# Editing a nanobody against a bacterial cupin

The starting design is a 122-residue nanobody that the model cannot place with confidence on its target, a cupin from Gammaproteobacteria (possibly one domain of the protein). Every structure and effect on binding below is a computed estimate, not a measurement.

Target: MSKITVPSVTSDGNNPSYFSEKVIELEGTPERMLSAQQQAENFRLRTSEPGYFSDWHTAGDPTLLVVLSGVVEIELRDSSKKVFSKGHMFVAEDYMDEETVTDEQHGHRARVLGFEPLHVLHLKLSVRT

Starting nanobody: QVQLQESGGGSVQPGGSLTLSCAASGYDFEDTLMGWFRQAPGKENEGVAAILGKDGYPTYADSVKGRFTISRDNAKDTVYLRMNSLKPEDTAIYYCASIPFRRSGEPNPTYWGQGTQVTVSS

Residues are numbered sequentially along each chain, not by an antibody scheme. All edits are in the nanobody, and each mutant is built on the running best and compared with it.

## F101Y

What does adding a hydroxyl to F101 in CDR3 do? It is predicted to strengthen binding. The nanobody now settles, with Y101 against the target's G51, F53 and R111 and hydrogen-bonded to the backbone of V112. In so unsettled a design, that bond may help locate the loop. This mutant becomes the running best.

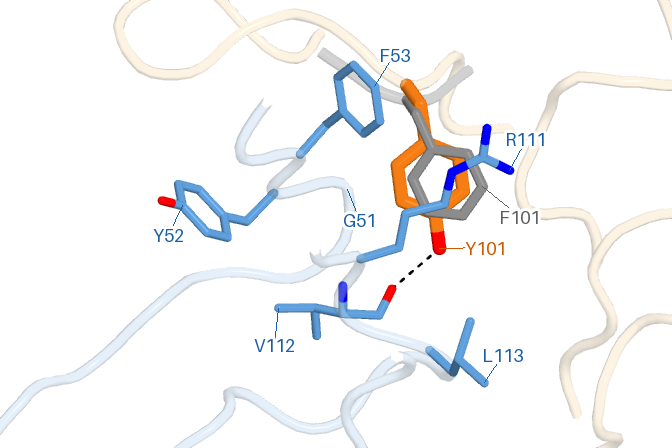
F101Y beside target G51, F53, R111 and V112, with the old side chain gray, the new one orange and target residues blue. In every panel, a dashed line is a polar contact in that particular model; the text counts only contacts that most of the models share.

## L33R, L52V, R103P and S104T

How do edits across all three CDRs fare together? The mutant is far less likely to bind, by the model, and is dropped. L33 had touched the target's G114 and F115, L52 its L113 and S104 its Y52, while R103 grazed its F53 and D55. Now no reliable placement remains. A charge on a nonpolar patch or a backbone-constraining proline could be responsible, but no edit is isolated.

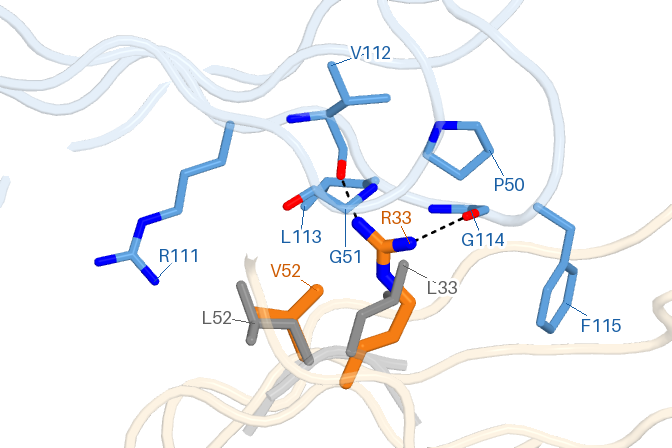
L33R and L52V near target L113, G114 and F115.

## Y101F, R102Y, N108R and T110I

What comes of reworking CDR3? The modelled interaction gets stronger, and the edits are kept. F101 gives up the bond to target V112 but reaches L113. Where R102 only brushed the target, Y102 lies against its G51 and Y52, pairs backbone to backbone with G51 and F53, and hydrogen-bonds to the backbone of E49.

N108 hardly met target P50, whereas R108 bonds to its backbone and forms a salt bridge with E49. Position 110 stays clear of the target, and the nanobody's L33 shifts from target G114 and F115 to L113. The new polar links plausibly anchor CDR3, though the credit belongs to the group.

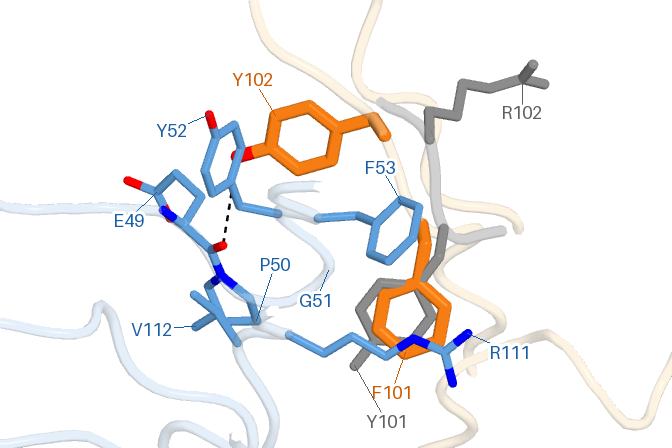
Y101F and R102Y with target E49, G51, Y52, F53 and R111.

## R108V

Can valine stand in at CDR3 position 108? The edit is expected to hurt badly and is discarded. Arginine lay along the target's E49, paired with its charge and bonded to the backbone of P50. Valine holds no lasting contact, presumably because it is short and its side chain cannot hydrogen-bond.

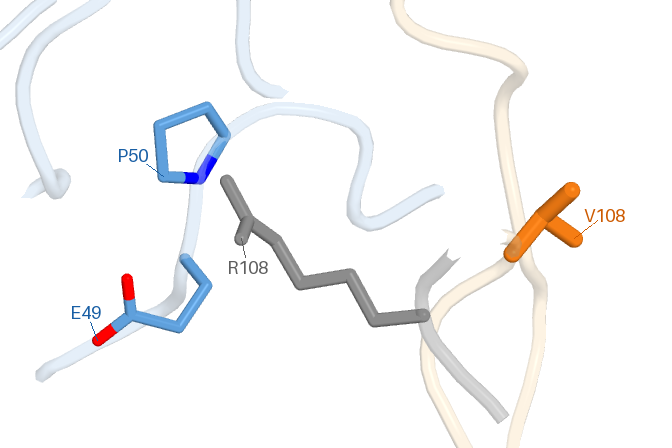
R108V beside target E49 and P50.

## T59S

Does the methyl group of T59 in CDR2 matter? Removing it is predicted to be neutral, so threonine stays. Serine trades contact with the target's V71 and G114 for contact with F115, suggesting that either small side chain fits.

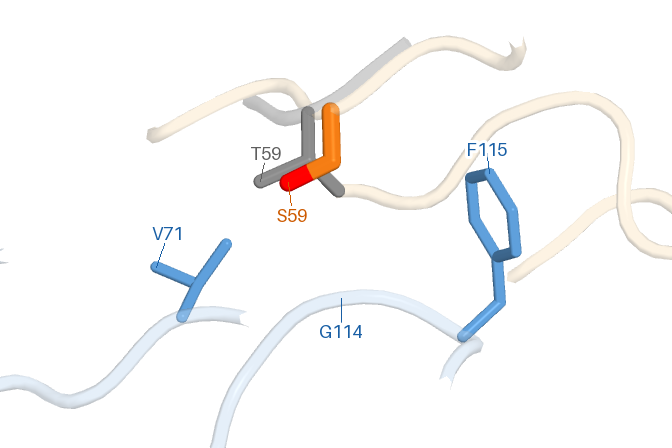
T59S near target V71, G114 and F115.

## F101Y in the reworked CDR3

How does tyrosine fare with its new neighbours? Here it is predicted to weaken binding, and F101 remains. Y101 regains the backbone bond to target V112 and adds contact with Y52, but leaves L113. With Y102 and R108 apparently anchoring the loop, the extra bond may no longer repay the cost of accommodating a hydroxyl.

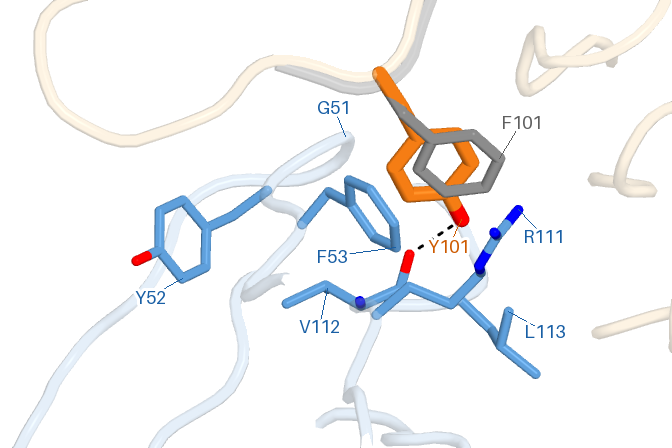
F101Y among target G51, Y52, F53, R111, V112 and L113.

## L33F

What happens with an aromatic ring at position 33 in CDR1? The modelled interaction gets much weaker, and leucine is retained. L33 touched the target's P50 and L113, while F33 meets only G114. The nanobody's T59 also loses target V71. The rigid ring is probably too bulky for this spot.

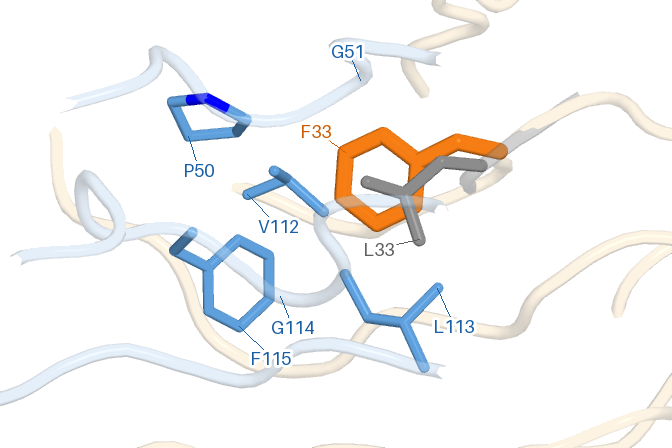
L33F near target P50, L113 and G114.

## D31Q, R103S and S104R

What follows from rearranging charges in CDR1 and CDR3? Predicted binding is about the same, and the running best stands. D31's salt bridge with target R111 becomes a hydrogen bond from Q31. S103 loses arginine's salt bridge with target D55 and only skims Y52 and F53, while R104 engages target Y52 more fully than serine did. Gains may offset losses, or these salt bridges may contribute little.

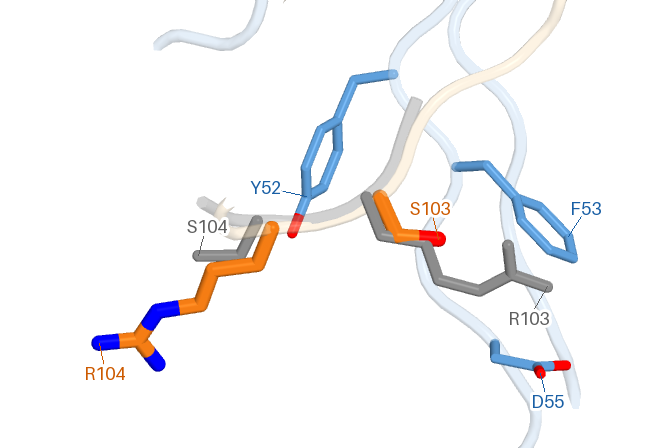
R103S and S104R beside target Y52, F53 and D55.

## R103K

Can lysine replace arginine at CDR3 position 103? The swap leaves the modelled interaction essentially unchanged and is not adopted. Both residues rest on the target's F53 and form a salt bridge with its D55, as suits two long, positively charged side chains.

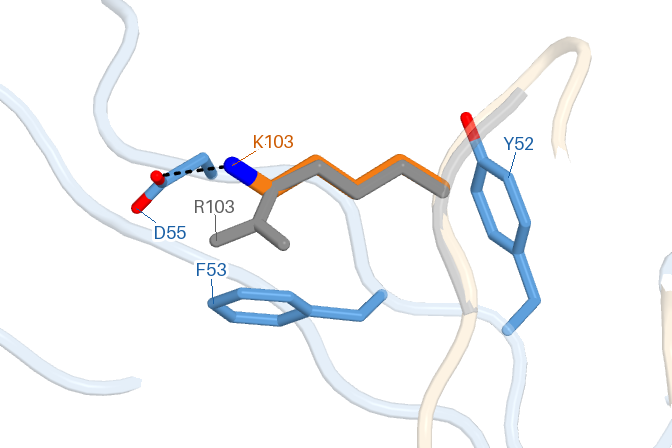
R103K with target Y52, F53 and D55.

## L33I

What does moving the side-chain branch at position 33 do? It is predicted to be beneficial, giving a new running best. Isoleucine keeps leucine's contact with target L113 and lets go of P50, while the nanobody's A50 replaces A61 against target F115. The compact shape may seat the neighbouring surface better, though the contacts alone do not establish why.

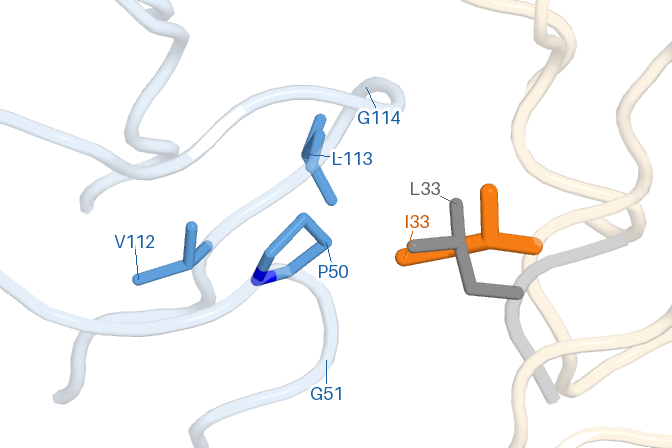
L33I near target P50, L113 and G114.

## R108Q

Is a polar but uncharged residue enough at position 108? By the model, this mutant is less likely to bind, so arginine stays. Glutamine loses both the contact with target E49 and the bond to the backbone of P50. Taken with valine, this suggests that the position needs arginine's reach, its charge, or both.

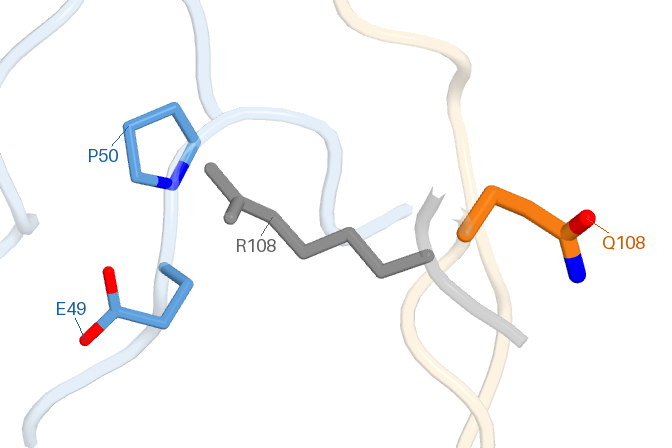
R108Q beside target E49 and P50.

## G53T

What is the effect of replacing the nanobody's G53 in CDR2? Threonine is expected to help and is carried forward. Neither residue holds a contact with the target, although the nanobody's T59 gains one with target F115. Threonine might restrict a flexible loop, but no direct interaction explains the result.

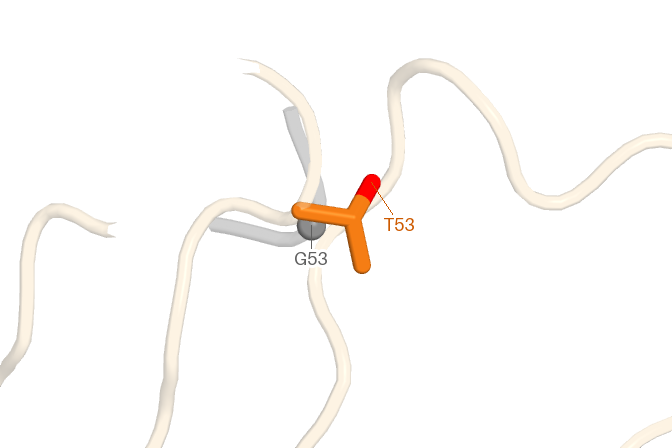
G53T, with no target residue close enough to be drawn.

## D31N, T59R, F101M and Y102F

How does this set, spread over the three CDRs, fare? It is predicted to be strongly deleterious and is set aside. N31 loses aspartate's salt bridge with target R111, and M101 loses phenylalanine's contact with target L113. F102 preserves tyrosine's contacts, while R59 adds target V71 and a salt bridge with E116. The losses seem to outweigh these additions, but blame cannot be assigned to one edit.

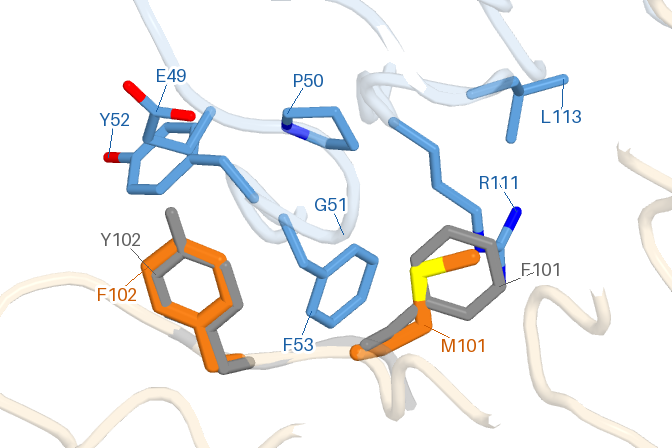
Y102F and F101M near target G51, Y52, F53, R111 and L113.

## L52F, D55S and P109K

What do these edits in CDR2 and CDR3 bring? The mutant is more likely to bind, by the model, and becomes the running best. L52 touched only target L113, whereas F52 also spreads over E73 and R111. The nanobody's D55 sat near the like-charged target E73, which neutral S55 merely grazes. Position 109 stays off the interface.

Elsewhere, the nanobody's Y57 gains target L113, R108 loses its salt bridge with target E49, and K54 comes near the target's positive R109 and R111. Broader packing and relief of acid-to-acid repulsion plausibly outweigh those costs, though neither is tested alone.

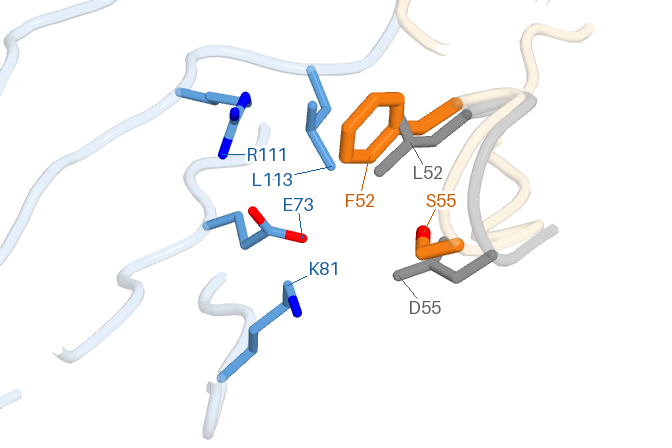
L52F and D55S with target E73, R111 and L113.

## A50Y

What does a large side chain do at CDR2 position 50? It is predicted to weaken binding, and alanine is kept. Tyrosine touches the same target residues, G114 and F115, so it probably crowds the site without gaining a partner.

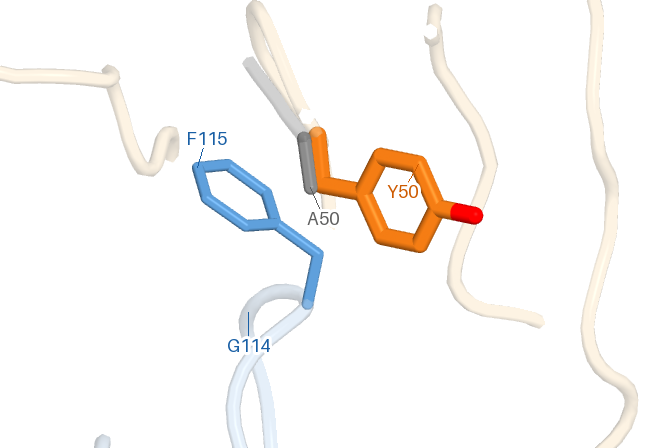
A50Y against target G114 and F115.

## F101Y with the revised CDR2

Does the new CDR2 change the response to tyrosine at 101? The edit is again expected to hurt and is not kept. As before, Y101 bonds to the backbone of target V112 and gains Y52 but gives up L113. Target F115 also exchanges the nanobody's T59 for I99. Once the interface is established, the plain ring seems to fit better.

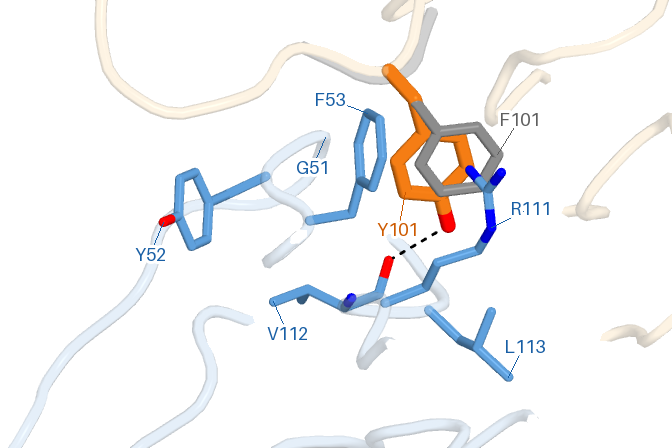
F101Y beside target F53, R111, V112 and L113.

## F52G, F101M and Y102R

What happens when these aromatic residues are replaced together? The modelled interaction weakens sharply, so the running best holds. G52 loses target E73 and R111 and scarcely reaches L113, while M101 loses target G51 and L113. R102 keeps the backbone pairing and gains a salt bridge with target E49, but no longer lies against G51 and Y52. R108 also loses its bond to target P50. The new charge pair apparently cannot replace so much ring surface.

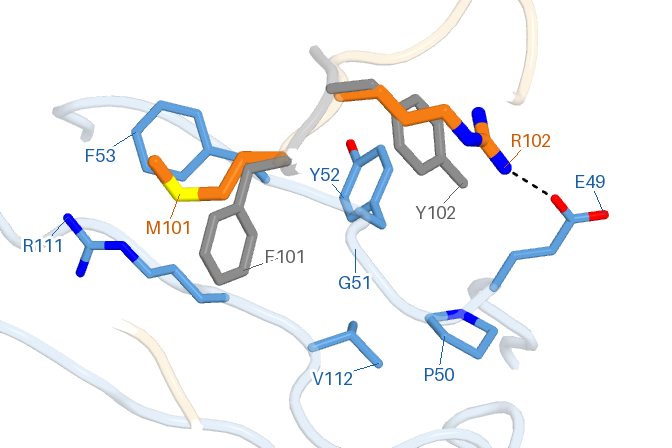
Y102R and F101M near target E49, G51, Y52, F53 and R111.

## What this target wants from a binder

The overall best carries L33I, L52F, G53T, D55S, R102Y, N108R, P109K and T110I. It has a confidently modelled interface and is predicted to be far more likely to bind than the start.

Final nanobody: QVQLQESGGGSVQPGGSLTLSCAASGYDFEDTIMGWFRQAPGKENEGVAAIFTKSGYPTYADSVKGRFTISRDNAKDTVYLRMNSLKPEDTAIYYCASIPFYRSGEPRKIYWGQGTQVTVSS

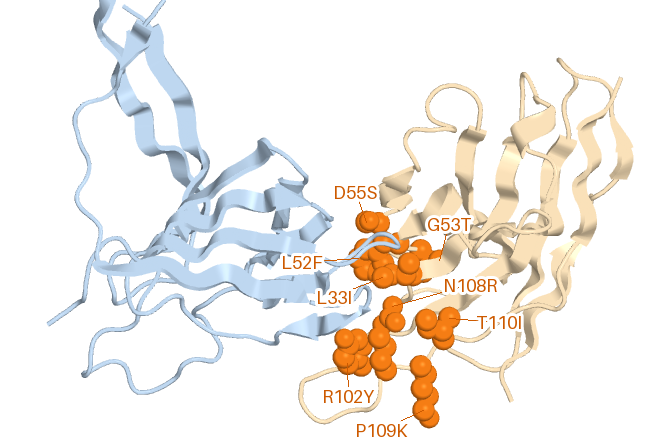
The final complex, with the target pale blue, the nanobody pale orange and side chains that differ from the start as orange spheres.

Along the target's stretch from E49 to D55, the predictions favor a CDR3 that pairs backbone to backbone with G51 and F53 through an aromatic residue at 102. They favor phenylalanine at 101 once the loop is anchored, and arginine at 108 reaching target E49 and P50. Arginine and lysine serve equally at 103, opposite target D55.

Around target L113, they favor nonpolar packing from a compact I33 and the rings of F52, Y57 and F101. Against target G114 and F115, small residues at 50 and 59 suffice, alongside framework F37. Threonine at 53 is favored without touching the target, and a neutral residue at 55 probably suits the target's acidic E73.

The predictions argue against bulky rings at 33 or 50, shorter uncharged residues at 108, and removing the aromatics at 52, 101 and 102 together. An added hydrogen bond or salt bridge is not expected to guarantee a gain, especially when it comes with lost packing against target L113.